# A minibinder on the sheet of ribosomal protein bS6

The binder covers a largely hydrophobic stretch of beta sheet, with its bordering loops, on small ribosomal subunit protein bS6 from Candidatus Nealsonbacteria. This 63-residue minibinder lays its helix across that surface and pairs its third strand with a target strand.

Target sequence: MKNYQLAVLADPDIVDESAEEIKNKIIASVQNEGGLVISSSKTEKRKLGHPIKGKISAFFFALDISFDPKKISQIKSNLNSEKSILRCMIIIKEMTEERPGKIEAPQKDPEEKKVELEKMDEKIDEILQ

Starting binder: QRERRLMEILFDFLELVLKYRLKTDEDIELISIVKVGDYYVFTFRVGGRRYTIKVLADDFTEQ

Computed backbone of the complex, before any changes:
């Protein structure tokens, strides 16, 4: 079992009750595949930074789940089959902090406050990436 | 262009998720997106700290 976050953007032109029905269908799908729904967000309408399928807003909700990583593609497939979903995202919930300029011990280092002060001078976001 | 637009949509969506999850209105600065195997690996900055997060890569070449 692995911790995921399922995030969904749904058609802004459906009624609030239909957006909740979509969330409930997803919850049931997770449970039917042997997963656990740890928490769910409220459903809120949000503006989109870029249009998706011609829509400039969407209902947004997120679910925190524990699920078998071998079955997660089935959940994704179920989400993609739902016509009222504009886009979904399945995120490995664990996030790794990288300390600026550090290469030493992973994640146990004290915070570098000097880096925070230099953040506003950070023009190097041409960032070699 | 379509690849760049897809990445912008993906980051806009991820930004919504991160703002909800971190309970913050701070700007989230994208540093990079790299596809590694079955995942997109996003590197971003918020509050002066850098993070990575993995998103299951699926082919979302939608119109």

Nothing here is measured: the structures are computed, and each effect on binding is a prediction based on the modelled interface. All substitutions are in the binder. Each variant is made from, and compared with, the running best, initially the starting binder.

## Polar contacts at the rim

Is the variant with Arg21 to Gln, Asp58 to Ser and Phe60 to Leu worse at binding than the running best?

Prediction: Yes, far worse. On the helix, Gln21 hydrogen-bonds to target Gln5 but loses arginine's hold on the backbone of target Lys93. Both loop substitutions loosen packing against target Lys76, and the binder shifts.

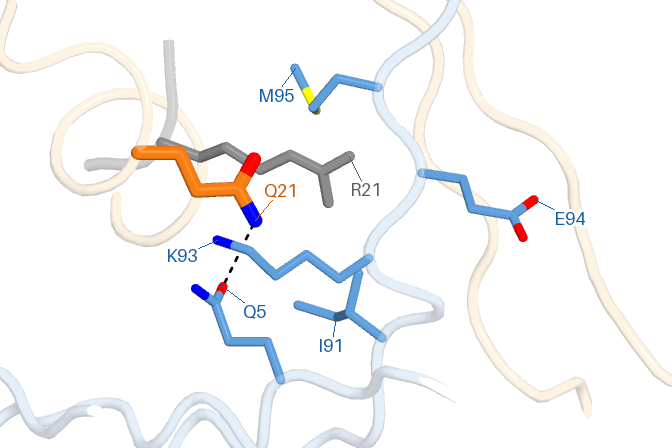
Arg21 to Gln near target Gln5, Lys93 and Met95, with the old side chain gray, the new one orange and target residues blue. The close-ups each come from a single predicted structure, whose polar contacts are dashed; only those that persist from model to model count as bonds in the text.

How do Arg5 to Ala, Glu8 to His and Arg49 to His alter the interaction with the target?

Prediction: They leave it about the same. Position 5 has no lasting contact either way. His8 trades a hydrogen bond to target His50 for packing on target Ile124, while His49 turns a salt bridge to target Glu97 into a hydrogen bond. These polar contacts appear adaptable.

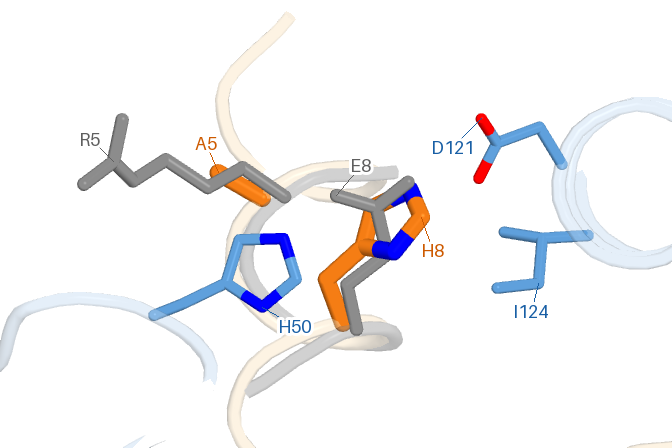
Glu8 to His and Arg5 to Ala near target His50 and Ile124, with the old binder laid onto the new pose.

Does the variant with Leu10 to Phe, Asp12 to Tyr and Gly48 to Asn enhance binding?

Prediction: No, it reduces binding. Phe10 still rests on target Met89, and Asn48 only grazes the target. Bulky Tyr12 gives up hydrogen bonds to target His50 for one to the backbone of target Lys47, and may fit this loop less well.

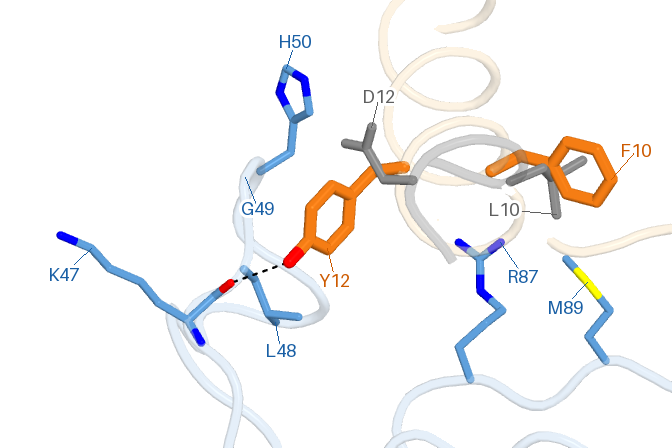
Asp12 to Tyr and Leu10 to Phe near target Lys47, His50 and Met89.

Is binding weaker with Arg21 to Lys, Tyr51 to Trp, Asp58 to Ser and Glu62 to Leu?

Prediction: Yes, weaker. Lys21 keeps the charge but loses the hydrogen bond to the backbone of target Lys93, suggesting that arginine's branched tip matters. Trp51 adds packing on target Thr96, but Ser58 loosens from target Lys76, Leu62 drops the salt bridge to target Arg87, and the binder shifts.

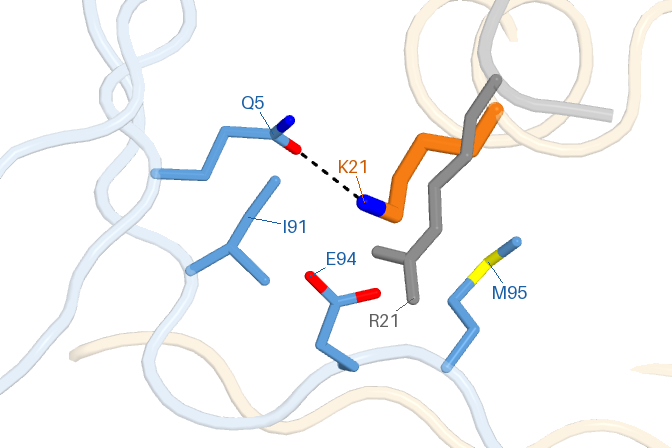
Arg21 to Lys near target Gln5 and Met95, with the old binder laid onto the new pose.

## The helix against the sheet

What do Phe13 to Trp, Val17 to Lys, Leu22 to Met and Asp58 to Leu do to the interaction?

Prediction: They greatly diminish it, leaving no reliable placement for the binder. In the running best, Phe13 nestles among target Ala7, Leu9, Phe60 and Met89, with Val17 against target Phe60 and Ile91. A larger ring and a charge plausibly disrupt this hydrophobic patch.

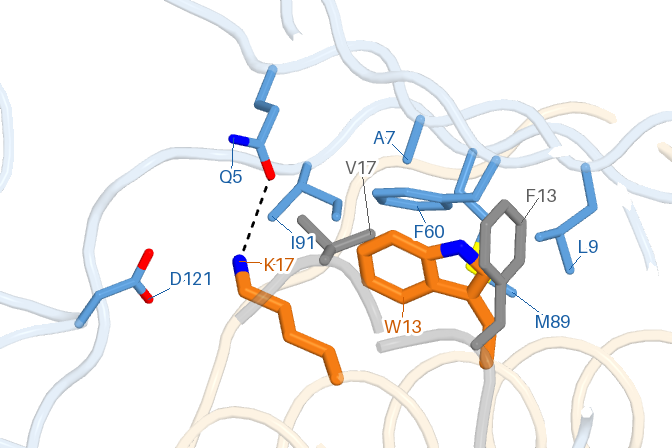
Phe13 to Trp and Val17 to Lys near target Ala7, Leu9, Phe60 and Ile91.

Do Glu8 to Leu, Ile9 to Tyr and Ile31 to Tyr strengthen binding?

Prediction: No, binding is essentially unaltered. Leu8 largely lets go of target His50, while Tyr9 packs there in place of isoleucine's contact with target Ile52, perhaps compensating. Tyr31, on the first strand, merely brushes the target.

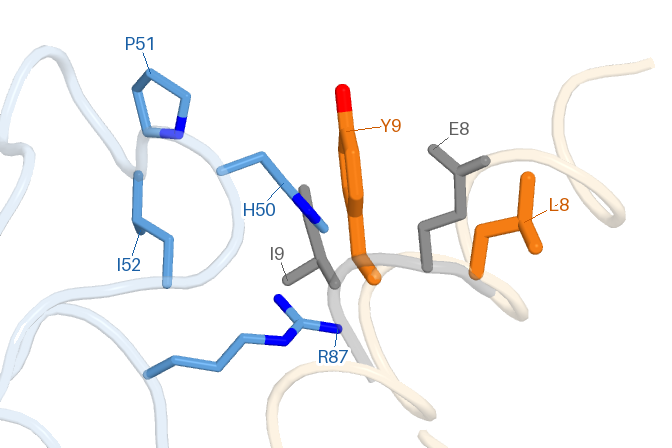
Ile9 to Tyr and Glu8 to Leu near target His50 and Ile52.

Is the variant with Leu10 to Val, Tyr20 to Ser, Tyr51 to Arg and Glu62 to Gly a poorer binder?

Prediction: Yes, poorer. Val10 retains target Met89, but little Ser20 reaches only target Phe60, where tyrosine also covers target Ser41 and Ala62. Arg51 loses the ring's packing on target Met95 and Glu97, Gly62 loses a salt bridge, and the binder shifts. Removing the aromatic surfaces probably contributes.

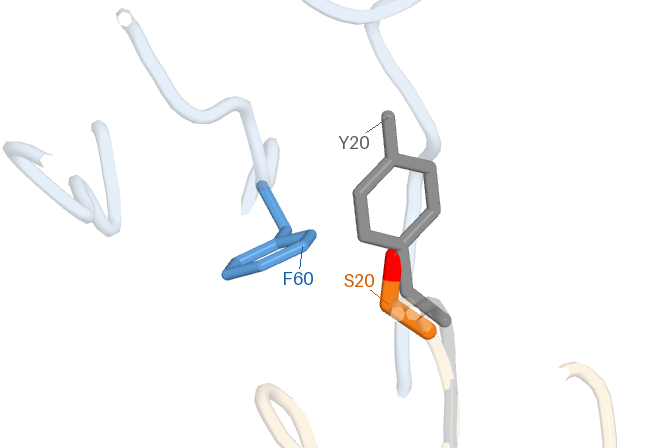
Tyr20 to Ser beside target Phe60, with the old binder laid onto the new pose.

## The target loops around His50 and Glu98

How does the interaction change with Asp12 to Asn, Leu16 to Ile and Arg50 to Thr?

Prediction: It is enhanced. Ile16 keeps target Arg46 and adds target Phe60, which may tighten the hydrophobic contact. Asn12 loses hydrogen bonds to target His50, and Thr50 loses the salt bridge to target Glu98 while keeping the backbone pairing. No substitution can take sole credit, and all three carry forward in the new running best.

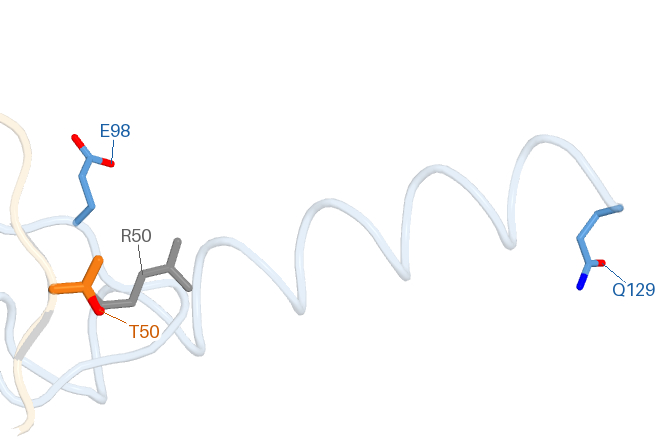
Arg50 to Thr beside target Glu98.

Does the variant with Leu10 to Ile, Thr50 to Arg, Phe60 to Leu and Thr61 to Arg enhance binding?

Prediction: Yes, it enhances binding. Ile10 stays on target Met89, and arginine returns to position 50 without its salt bridge. Leu60 loosens from target Arg87, but Arg61 gains a backbone hydrogen bond there, and binder Arg21 gains one to the backbone of target Ile92. These bonds may help, and this variant becomes the running best.

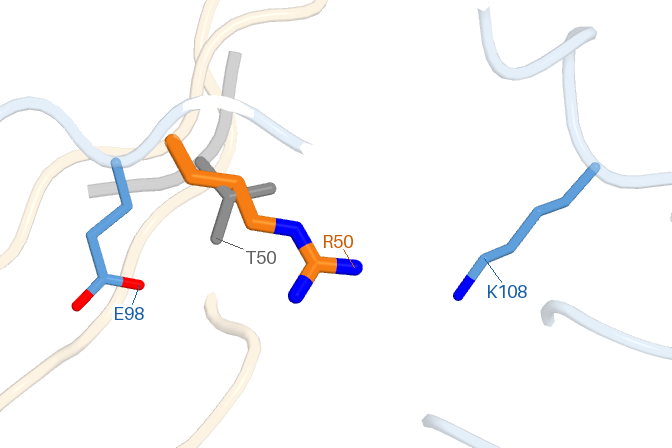
Thr50 to Arg near target Glu98 and Lys108, with the old binder laid onto the new pose.

Is binding worse with Ile9 to Met, Ile31 to Leu and Arg45 to Asp?

Prediction: Yes, worse. Met9 keeps target Ile52 but exchanges target His50 for Arg87. Strand positions 31 and 45 have no lasting target contact before or after, so the contacts explain little of this result.

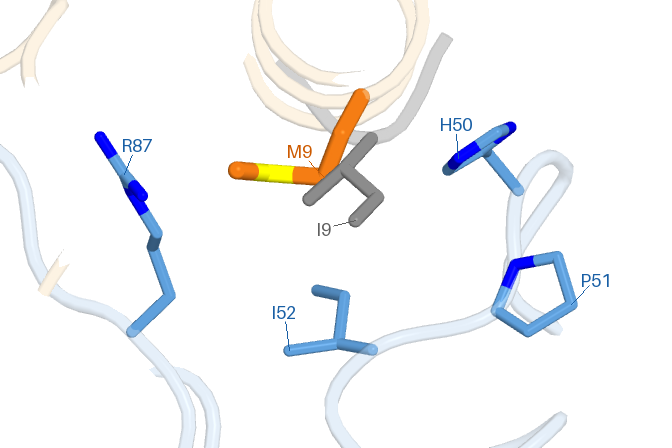
Ile9 to Met near target His50, Ile52 and Arg87.

How do Arg5 to Lys, Leu18 to Val, Leu22 to Phe and Glu29 to Val affect the interaction?

Prediction: They diminish it. Lys5 still meets target His50, and position 29 stays clear of the target. Val18 and Phe22 withdraw from target Met95, while binder Arg21 loses its hydrogen bonds to the backbone of target Ile92 and Lys93. Loosening this end of the helix seems to outweigh new backbone bonds farther along the target chain.

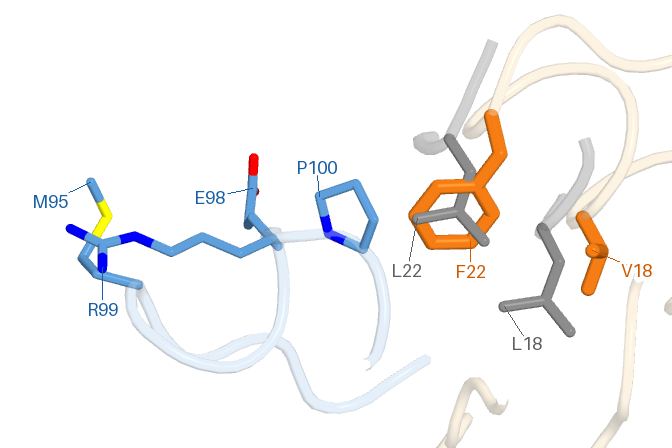
Leu22 to Phe and Leu18 to Val near target Met95 and Glu98.

## The helix face and the paired strand

Do Arg5 to Met, Tyr20 to Leu and Arg45 to Glu improve binding?

Prediction: No, they reduce it sharply. Met5 keeps target His50, and position 45 remains out of steady contact. Leu20, like serine earlier, touches target Phe60 but misses Ser41 and Ala62. Hydrophobicity alone apparently cannot replace tyrosine's reach, though the charge reversal could also contribute.

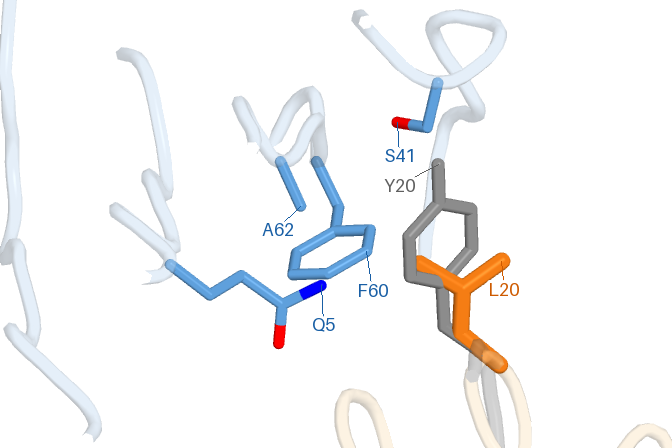
Tyr20 to Leu near target Ser41, Phe60 and Ala62.

Does the variant with Met7 to Ile, Ile16 to Thr, Leu22 to Asn and Ile31 to Leu bind less well than the running best?

Prediction: Yes, far less well, and its position is uncertain. In the running best, Met7 rests on target Ile124, Ile16 on target Arg46 and Phe60, and Leu22 on target Met95. Polar residues at 16 and 22 probably weaken that packing.

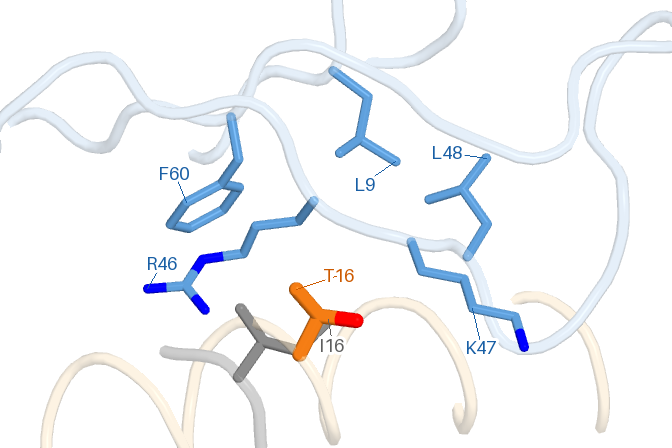
Ile16 to Thr near target Arg46 and Phe60.

What happens to the interaction with Glu8 to Met, Ile28 to Val, Lys35 to Arg and Asp59 to Ser?

Prediction: It is enhanced. Met8 packs on target His50 without glutamate's hydrogen bond, and positions 28 and 35 make no lasting contact. Ser59 gives up a salt bridge to target Lys76 but packs against it and target Ile90, keeping a hydrogen bond to the latter's backbone. Binder Val17 regains target Phe60, and binder Arg45 forms a salt bridge with target Glu104. The gain may be shared, and all four substitutions enter the running best.

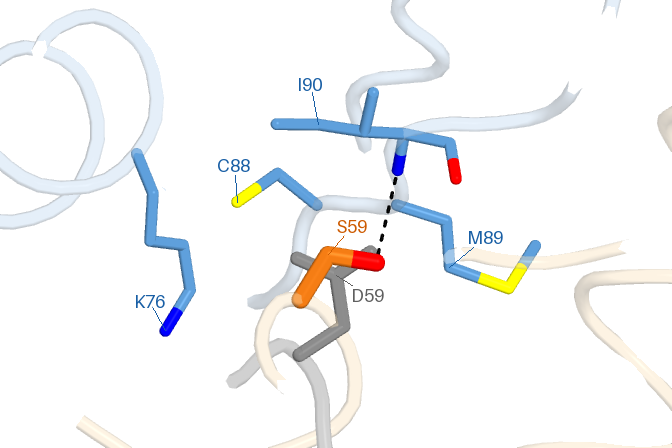
Asp59 to Ser near target Lys76, Met89 and Ile90.

Does the variant with Leu14 to Asn, Val55 to Leu, Leu56 to Val and Leu60 to Lys enhance binding?

Prediction: No, binding falls steeply, with no dependable arrangement of the complex. In the running best, Leu14, Val55 and Leu60 surround target Met89, while Leu56 pairs with target Ile90 and packs on target Ile72. Adding polar groups and reshaping the strand's side chains likely spoils this cluster.

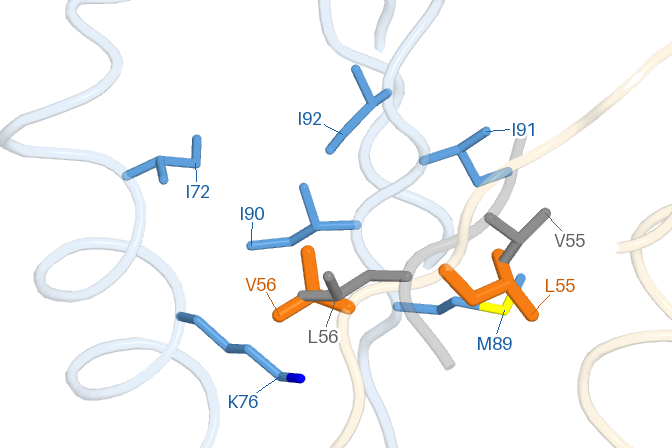
Leu56 to Val and Val55 to Leu near target Ile72, Met89 and Ile90.

## The target's helices and the neighboring sheet

Is binding weaker with Glu3 to Arg, Ile33 to Val, Asp58 to Phe and Arg61 to Tyr?

Prediction: No, it is comparable. Arg3 turns a like-charge encounter with target Asp125 into a salt bridge, Phe58 packs on target Ile72 and Ile90, and Tyr61 makes a backbone hydrogen bond with target Lys76. Losses may offset these gains: Val33 drops a bond to target Lys123, and binder Arg21 and Arg45 lose contacts.

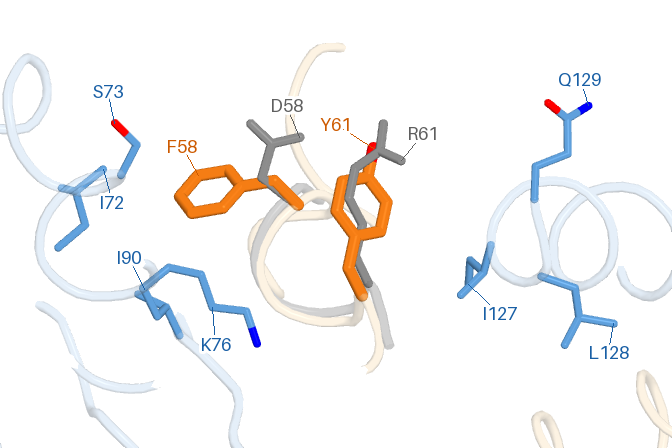
Arg61 to Tyr and Asp58 to Phe near target Ile72, Lys76 and Ile90.

How do Leu6 to Tyr, Phe13 to Val, Ile16 to Phe and Arg45 to Gln alter the interaction?

Prediction: They diminish it. Val13 retains only target Leu9 and Met89 from phenylalanine's broad footprint. Phe16 spreads onto target Leu9 and Leu48, apparently without making up the difference. Tyr6 loses target Ile124, and Gln45 loses the salt bridge to target Glu104.

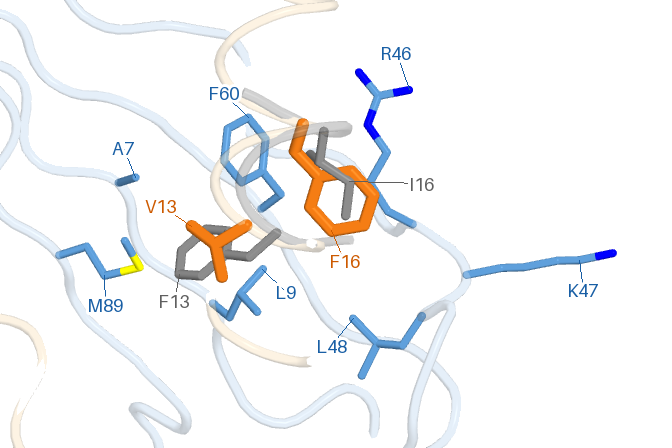
Phe13 to Val and Ile16 to Phe near target Ala7, Leu9, Phe60 and Met89.

Do Ile9 to Leu, Ile10 to Met, Leu18 to Tyr and Leu56 to Ala strengthen binding?

Prediction: No, they weaken it greatly, and the binder cannot be placed with confidence. In the running best, Ile9 meets target His50 and Ile52, Ile10 meets target Ile127, and Leu18 grazes target Met95. Alanine removes most of the side chain that Leu56 lays on target Ile72 and Ile90, a plausible but unisolated cause.

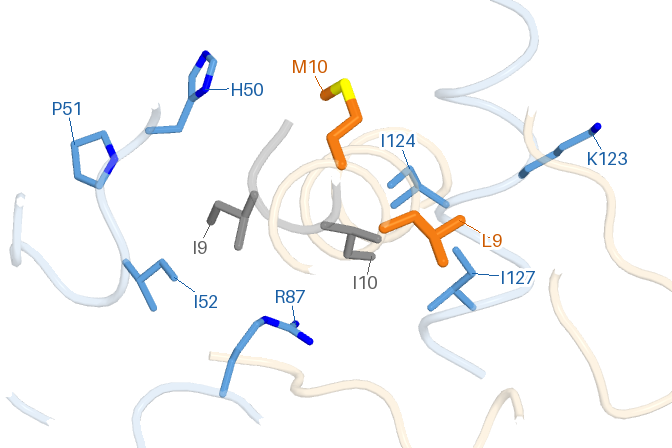
Ile10 to Met and Ile9 to Leu near target His50, Ile52 and Ile127, with the variant laid onto the earlier design's pose.

## The whole interface

The overall best is the variant that introduces Met8, Val28, Arg35 and Ser59, and it inherits Ile10, Asn12, Ile16, Leu60 and Arg61. It is predicted to bind far better than the starting binder, with a confidently modelled interface.

Final binder: QRERRLMMIIFNFLEIVLKYRLKTDEDVELISIVRVGDYYVFTFRVGGRRYTIKVLADSLREQ

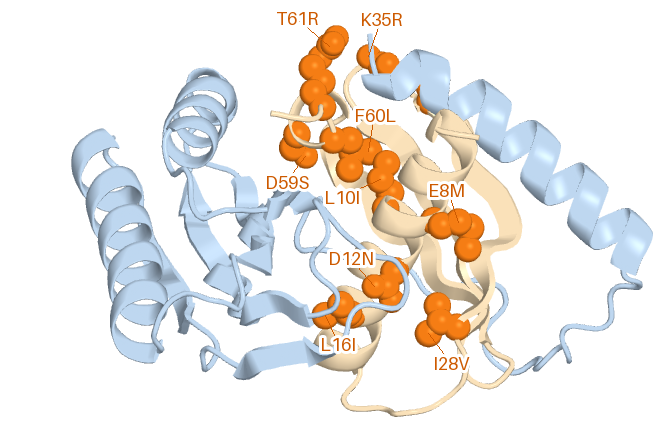
The final complex, with the target pale blue, the binder pale orange and side chains that differ from the start as orange spheres.

Because substitutions always come in groups, the preferences at single positions are inferences. The predictions favor a hydrophobic helix face on the target's sheet: binder Phe13 among target Ala7, Leu9 and Met89, Leu14 against target Met89, and Ile16 and Val17 against target Phe60. Binder Tyr20 supplies a broad ring reaching target Ser41 and Ala62. At the helix's end, they favor Arg21 for hydrogen bonds to the backbone of target Ile92 and Lys93, and Leu22 for packing on target Met95.

They also favor keeping the binder's third strand paired through positions 50, 52, 54 and 56, with Tyr51 on target Met95, Val55 on target Met89 and Leu56 on target Ile72 and Ile90. Rim positions such as 8 and 58 accept varied side chains, and extra salt bridges do not guarantee a predicted gain. The changes to avoid, on these predictions, are polar or charged residues in the hydrophobic center, resizing Phe13, shortening Tyr20 or Leu56, and replacing Arg21.